The target is a bacterial HTH cro/C1-type domain-containing protein.

Target sequence: MDRGQRARLIRTTRTKLGLSQGEFANRFHVPVGTLRDWEQARATAPDFAIAYVRVIGQYPEMVAKAVA

Starting antibody Fv, with the heavy chain (HC) and light chain (LC) each numbered sequentially: VH: QVQLVQSGAEVKKPGSSVKVSCKASGGSIRDLVISWVRQAPGQGLEWMGWIVTIYDVTNYAQKFQGRVIITADESSNTAYMELNSLKSEDTAVYYCAKLDQDFDSIDDSKTNGTLDIWGQGTMVTVSS VL: DIVLTQTPLSLPVSLGDQASISCRSSQSLLHYNGDTYLHWYLQKPGQSPKLLIYKASDRFSGVPDRFSGSGSGTDFTLKISRVEAEDLGVYFCSQAVGYTPITFGAGTKLELK

Modelled complex:
Amino acid sequence: MDRGQRARLIRTTRTKLGLSQGEFANRFHVPVGTLRDWEQARATAPDFAIAYVRVIGQYPEMVAKAVA
Amino acid sequence: QVQLVQSGAEVKKPGSSVKVSCKASGGSIRDLVISWVRQAPGQGLEWMGWIVTIYDVTNYAQKFQGRVIITADESSNTAYMELNSLKSEDTAVYYCAKLDQDFDSIDDSKTNGTLDIWGQGTMVTVSS
Amino acid sequence: DIVLTQTPLSLPVSLGDQASISCRSSQSLLHYNGDTYLHWYLQKPGQSPKLLIYKASDRFSGVPDRFSGSGSGTDFTLKISRVEAEDLGVYFCSQAVGYTPITFGAGTKLELK
């Protein structure tokens, strides 16, 4: 996945959960500035972040509880 | 101010589908989050799902997952809700409503998370 | 899903009475930003629902001050200090907290005795 595809995956996963960037950052412990850089494709989200976002998208309640 | 105007009443047979339209005016549908809510006669309100129009991202209530499709067409400034495999229990008034939410914000205090603008409703009757 | 339980389901009143409607949530509706995401809607006969109160206690534009909302966490109350004929209809509480679906209480019908 290129930088743009990674940015879209992150944004789509977050908005499908009905979360603002602030809410997502707070709930899943992603620094909000980093999240914005990834979503705006100013930086390439690394493979571990994409994996985390995919797990969040599939099990949002479980992940939120586990990292609380 | 944005206004939402819905398509007219429909009568459908069990097993068929319905597609209700929700046309925005006074603003671009691209900038809206559109929710769909239904109300069976004499019953309460039931949220069906929403679309974040700018990203074409949908979220559906579990009850409707697999039967509902929510879309938007920027060129006609119209959102749509399609409900498939209709049953008599799907007889209801179907509303579209604008969600006051900015999903690209880090300052959540600027929006209220409310359904602040509602369409007039579309009666869908499912009968043999 | 967050369950909202409204009581009573029917509230017969005389004009000029005070009315009080309860909404109880199965989970806290407190957001990390400090706001409480509990909202009240009124649906008058033959009309679409309309927003009355947002974030537990804030009146929406044009809503008379005889309407007041209170509560926090899981317990919420809507009060009408002096019921007028235009206040009759069904009141719904609603929440839209985080990634959970939007949910509504079953409604409270405010009607004349």

All structures and changes in binding described here are computed predictions, and none has been measured.

## Trial 1: HC 58 and 113

With HC T58->V and HC G113->K, the Fv is predicted to bind far better than the starting design. In CDR-H3, HC K113 forms a salt bridge with target E23, where glycine had no steady contact. In CDR-H2, HC V58 gives up the backbone hydrogen bond to target K16, and LC Y99 loses its packing on target L19. The new charge pair is the likeliest source of the gain, though the mutations are not tested separately. Both carry forward into the running best.

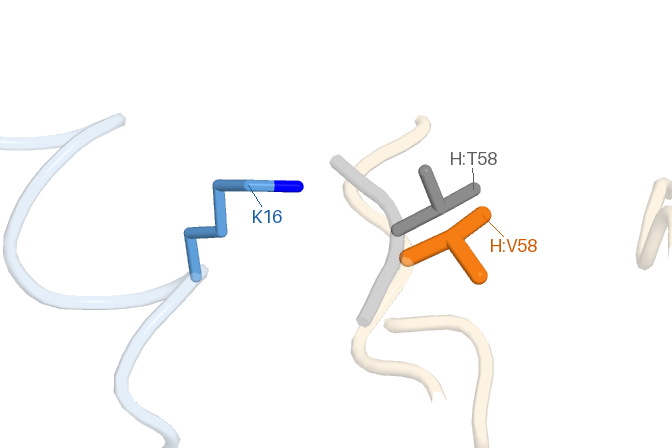
HC T58->V beside target K16, with the old side chain in gray, the new one in orange and target residues in blue. The close-ups each come from a single predicted structure, whose polar contacts are dashed; the discussion ignores those that don't recur across predictions.

## Trial 2: HC 102 and 104, LC 99

HC D102->L, HC D104->Q and LC Y99->K make predicted affinity far lower than that of the running best. No reliable pose emerges, so only the old contacts offer clues. HC D104 forms a salt bridge with target R14 that neutral glutamine cannot reproduce. LC Y99 lies against target R27, P60 and E61, where lysine would replace a broad ring with a flexible, charged chain. HC D102 only grazes target S20.

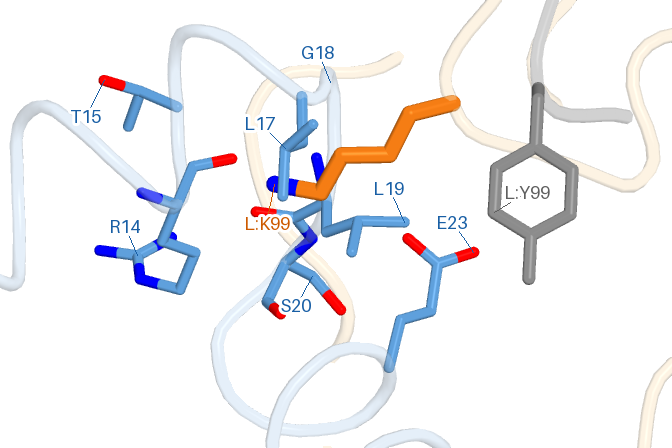
LC Y99->K, laid onto the earlier design's pose, with target R14, T15, L17, G18, L19, S20 and E23.

## Trial 3: HC 111, LC 99

The pair HC T111->D and LC Y99->I is predicted to bind worse. HC 111 has no steady target contact in either form. Isoleucine at LC 99 keeps target P60 and reaches L17 and L19, but leaves R27 and E61. Elsewhere, HC Q101 gains hydrogen bonds to target E23 and the G18 backbone, while HC D108 loses its bond to target S20. The mixed exchange points to no single cause.

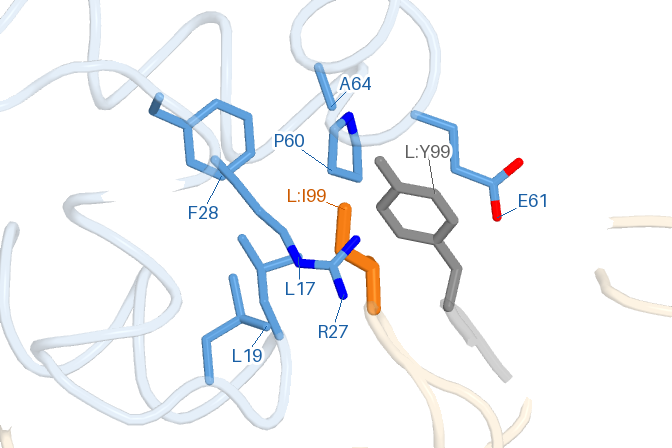
LC Y99->I among target L17, L19, R27, F28, P60, E61 and A64.

## Trial 4: HC 113, LC 99

Predicted affinity is far lower with HC K113->G and LC Y99->D, and the complex cannot be modelled with confidence. Reverting to glycine removes the lysine that pairs with target E23. Aspartate at LC 99 would put a short, charged group near target P60 and the acidic E61, in place of aromatic packing. Either change could be costly.

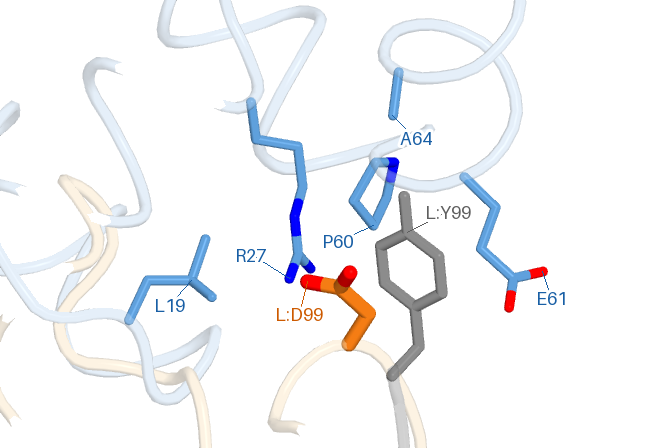
LC Y99->D, laid onto the earlier design's pose, near target L19, R27, P60, E61 and A64.

## Trial 5: HC 58, 103 and 113

A variant carrying HC V58->A, HC F103->L and HC K113->P is predicted to bind worse. Leucine preserves the HC 103 contacts: packing on target T15, G18 and L19, and backbone hydrogen bonds to R14 and Q21. HC 58 remains marginal. Proline, however, loses the salt bridge to target E23. That is the most plausible cost, and a new hydrogen bond from HC Q101 to the same glutamate apparently does not make up for it.

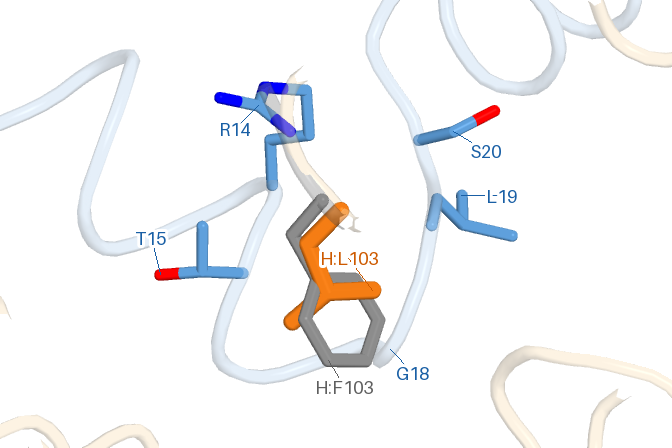
HC F103->L against target R14, T15, G18, L19 and S20.

## Trial 6: HC 55 and 108

HC Y55->L together with HC D108->S is predicted to bind far worse, and its placement on the target is uncertain. In the running best, HC Y55 rests on target R11, a natural pairing of aromatic ring and arginine. HC D108 hydrogen-bonds to target S20 but sits close to the like-charged E23. Serine would ease that repulsion, yet any benefit seems outweighed, perhaps by losing the ring or the hydrogen bond.

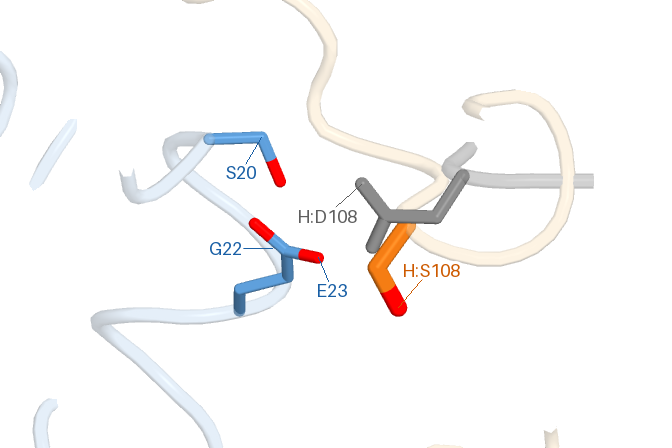
HC D108->S near target S20, G22 and E23.

## Trial 7: HC 55 and 57

Combining HC Y55->L with HC V57->E leaves predicted affinity far lower, with no dependable pose. These CDR-H2 residues cover a target helix, HC Y55 on R11 and HC V57 on T12, T15 and K16. Glutamate might seem suited to that lysine, but it would put a charge where valine supplies compact, nonpolar packing. Since the tyrosine goes too, the glutamate's share of the loss is unknown.

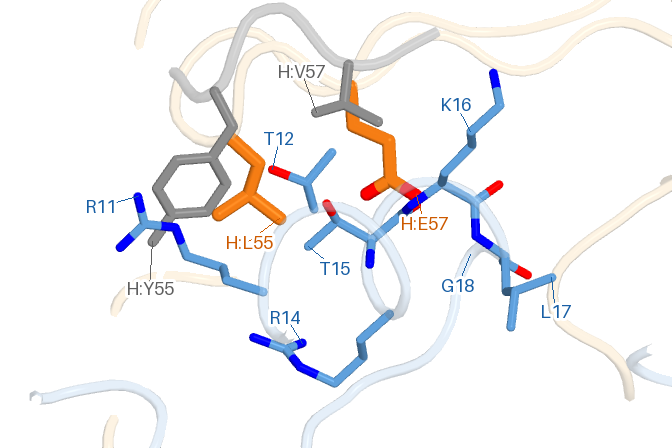
HC V57->E and HC Y55->L, laid onto the earlier design's pose, with target R11, T12, R14, T15, K16, L17 and G18.

## Trial 8: HC 55, 57 and 108

With HC Y55->M, HC V57->I and HC D108->G, the design is predicted to bind far worse. No trustworthy complex is obtained. Isoleucine is a modest change from valine, but methionine lacks the flat face that tyrosine presents to target R11, and glycine has no side chain to bond with target S20. Keeping the CDR-H2 pair hydrophobic is not enough in this combination.

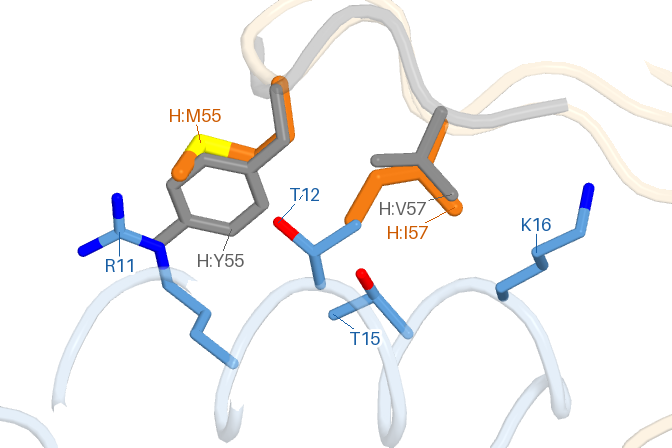
HC Y55->M and HC V57->I, laid onto the earlier design's pose, beside target R11, T12, T15 and K16.

## Trial 9: HC 103 and 104, LC 97

Far lower predicted affinity follows from HC F103->N, HC D104->S and LC V97->M. The pose is unresolved, but the CDR-H3 mutations remove a nonpolar surface that covers target T15, G18 and L19, along with the charge that pairs with R14. Those losses seem more important than the change at LC V97, which only brushes target R27.

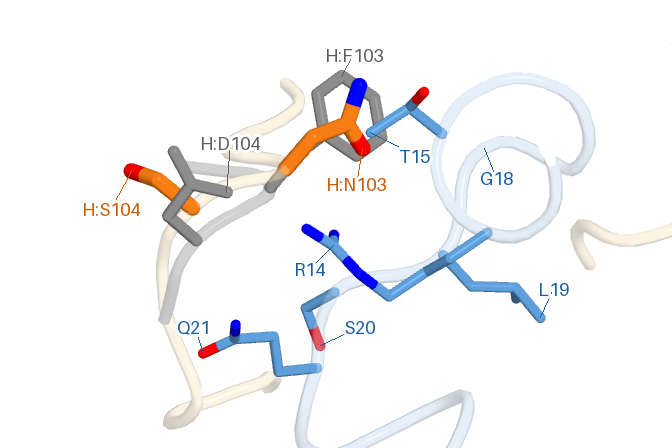
HC F103->N and HC D104->S with target R14, T15, G18, L19, S20 and Q21.

## Trial 10: HC 103, LC 32

The HC F103->T and LC Y32->V variant is predicted to bind far worse. Threonine retains the contacts with target R14 and T15, but loses the packing on G18 and L19 and the backbone bond with Q21. In CDR-L1, valine touches only target N26, whereas tyrosine also packs on G22 and E23 and hydrogen-bonds to their backbone. HC D108 trades its bond with target S20 for one with N26. Both replacements appear too short for their sites.

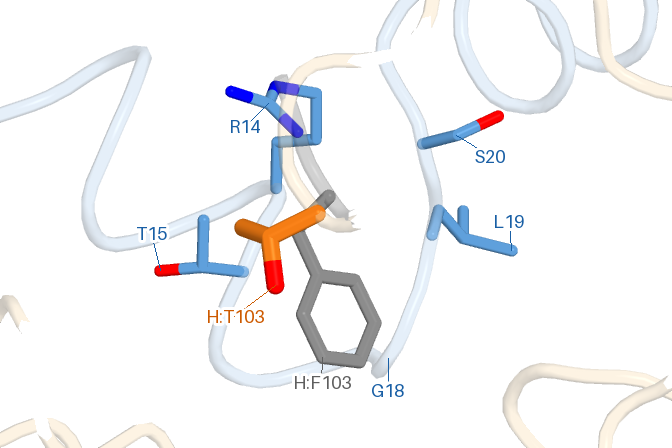
HC F103->T beside target R14, T15, G18, L19 and S20.

## Trial 11: HC 59 and 105, LC 96

HC N59->T, HC S105->D and LC A96->Y give far higher predicted affinity. HC N59 has little contact in the running best, whereas threonine hydrogen-bonds to the backbone of target T15 and K16. LC Y96 reaches the backbone of target G18, where alanine has no steady contact. HC D105 keeps the backbone bond with target G22 but drops the one with Q21.

HC W50 also loses its packing on target G18, and LC Y99 on target P60 and E61. The new hydrogen bonds, at a helix end and the adjoining loop where backbone groups are often exposed, plausibly outweigh these losses. No mutation can be credited alone, and all three join the running best.

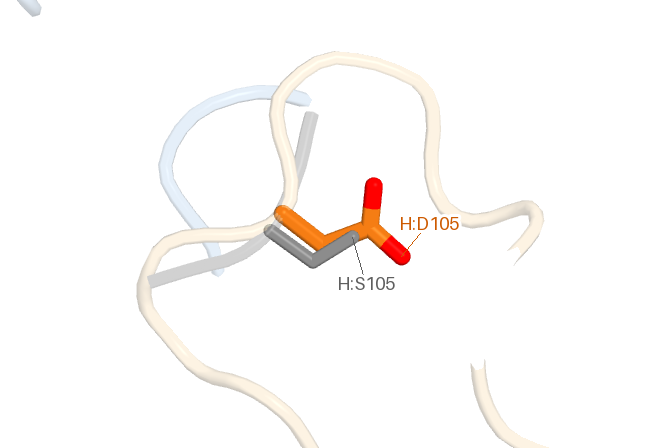
HC S105->D, with no target residue close enough to be drawn.

## Trial 12: HC 101, 102 and 105

Compared with the new running best, HC Q101->N, HC D102->L and HC D105->Q are predicted to bind worse. HC 101 loses only a glancing touch on target S20, and HC 102 stays peripheral. HC Q105 even regains the backbone bond with target Q21. The contacts do not explain the decline, although removing the aspartates may alter the shape or charge balance of CDR-H3.

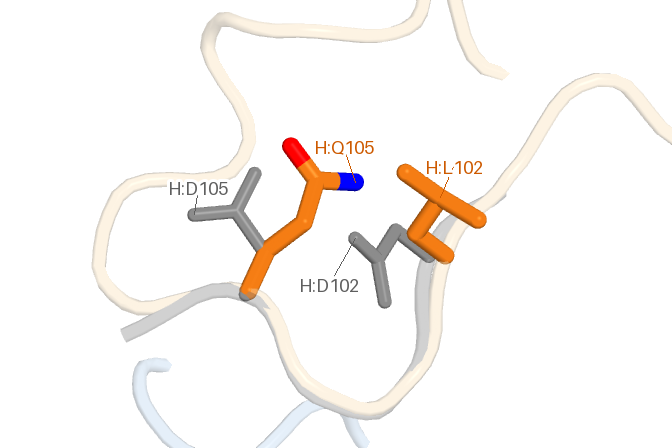
HC D105->Q and HC D102->L, with no target residue near enough to be shown.

## Trial 13: HC 55 and 106, LC 32

Predicted affinity is far lower for HC Y55->F, HC I106->P and LC Y32->T. Phenylalanine keeps target R11 but loses T15. Proline packs on target R36 instead of V32, giving up a hydrophobic pairing and probably constraining the loop. LC T32 loses target G22 and E23 and scarcely reaches N26. As in trial 10, a small residue here leaves this helix less covered, a likely contributor to the loss.

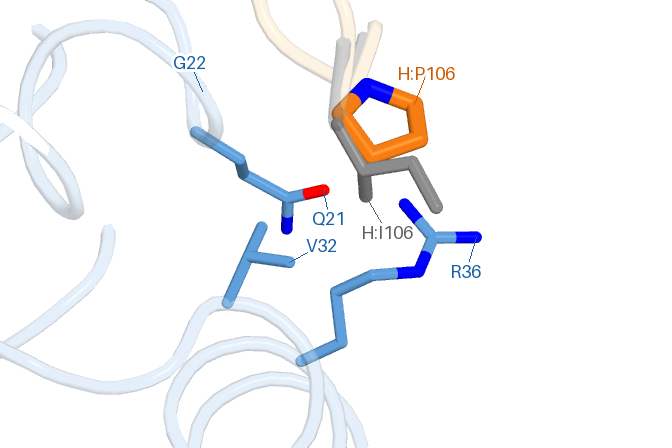
HC I106->P among target Q21, G22, V32 and R36.

## Trial 14: HC 55 and 105, LC 98

Introducing HC Y55->R, HC D105->S and LC G98->K gives a design predicted to bind far worse. HC R55 still packs on target R11, but loses T15 and brings positive charges together. LC K98 likewise sits near target R27, where glycine carries no charge. Serine at HC 105 restores the backbone bond with target Q21. Repulsion from the target's arginines is a reasonable explanation for the net loss.

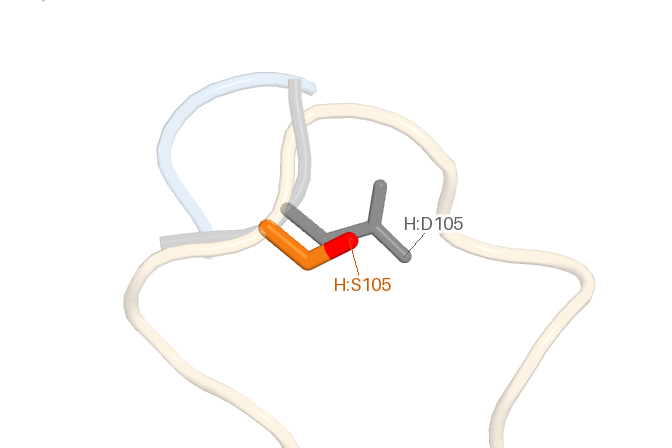
HC D105->S, with no target residue within drawing range.

## Trial 15: HC 55 and 104, LC 99

HC Y55->T, HC D104->L and LC Y99->M leave predicted affinity far lower. Threonine barely reaches target R11 and T15. Leucine removes the salt bridge with target R14, though it also ends the unfavorable proximity to E39. LC M99 spreads from target R27 onto L17, L19, P60 and E61, but this wider packing apparently cannot offset the HC losses.

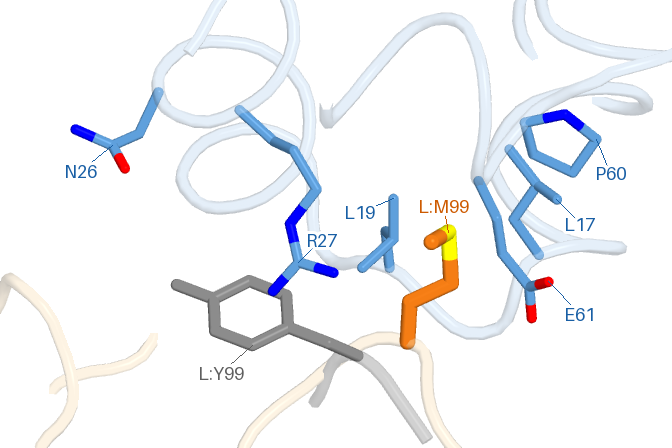
LC Y99->M with target L17, L19, N26, R27, P60 and E61.

## Trial 16: HC 55, LC 32 and 99

The combination of HC Y55->K, LC Y32->H and LC Y99->F is predicted to bind worse. Lysine keeps target T15 but places its charge near R11 and R14. Histidine retains target E23 and N26 while losing G22. LC F99 keeps target R27 and adds L19, F28, P60, E61 and A64. That largely nonpolar patch may suit phenylalanine and soften the loss, but its effect is not isolated.

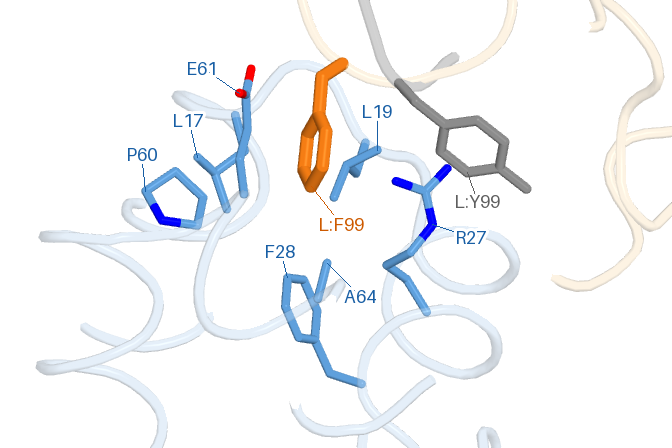
LC Y99->F among target L17, L19, R27, F28, P60, E61 and A64.

## Trial 17: HC 102, LC 31

With HC D102->N and LC H31->T, predicted affinity is lower. HC 102 only skims target S20 in either form. LC H31 both packs on and hydrogen-bonds to target E23, while the shorter threonine makes no steady contact. Losing this partner for the glutamate is the likelier cause, even though HC D105 regains the backbone bond with target Q21.

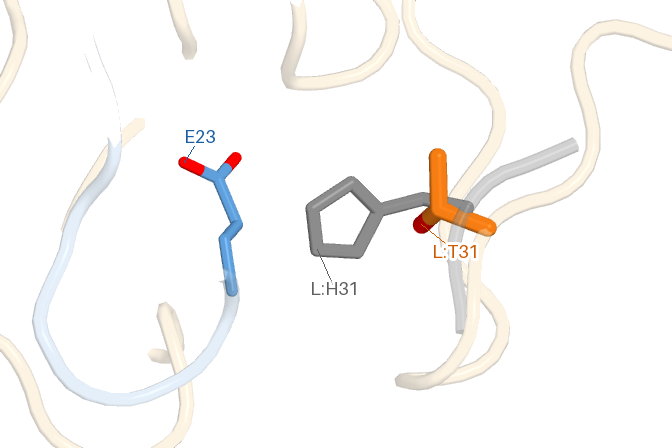
LC H31->T beside target E23.

## The final design

The best design overall comes from trial 11 and carries HC T58->V, HC N59->T, HC S105->D, HC G113->K and LC A96->Y. It is predicted to bind far better than the starting Fv, with a confidently modelled interface.

Final sequence: VH: QVQLVQSGAEVKKPGSSVKVSCKASGGSIRDLVISWVRQAPGQGLEWMGWIVTIYDVVTYAQKFQGRVIITADESSNTAYMELNSLKSEDTAVYYCAKLDQDFDDIDDSKTNKTLDIWGQGTMVTVSS VL: DIVLTQTPLSLPVSLGDQASISCRSSQSLLHYNGDTYLHWYLQKPGQSPKLLIYKASDRFSGVPDRFSGSGSGTDFTLKISRVEAEDLGVYFCSQYVGYTPITFGAGTKLELK

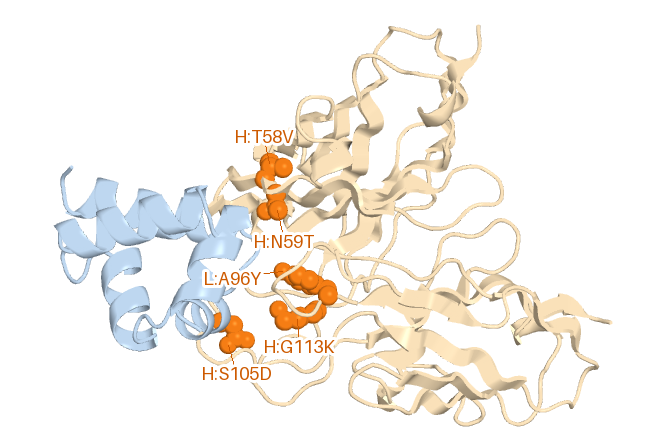
The whole final complex, with the target in pale blue, the Fv in pale orange and side chains that differ from the start as orange spheres.

## What the target wants

The predictions favor a binder that follows the target from the R11–K16 helix, across the G18–S20 loop and onto the next helix. Every trial changes several residues, so preferences at individual positions are inferences.

Charge pairing appears to matter at target R14, met by the acidic HC D104, and at target E23, met by the basic HC K113 and the hydrogen-bonding LC H31. Hydrogen bonds from HC T59 and LC Y96 engage the target backbone at T15, K16 and G18, while HC D108 serves target S20. The main chain of HC 103 and 105 holds target Q21 and G22.

For packing, the predictions favor tyrosine at HC 55 over target R11 and T15, a compact valine at HC 57, and a large hydrophobe at HC 103 over target G18 and L19. HC I106 covers target V32, LC Y32 covers target G22, E23 and N26, and LC Y99 rests on target R27.

The changes to avoid, on these predictions, are positive charges beside target R11, R14 or R27, charged residues at LC 99, small side chains at HC 103 or LC 32, and removal of either salt bridge. Wider packing at LC 99 does not rescue any variant that gives up contacts elsewhere.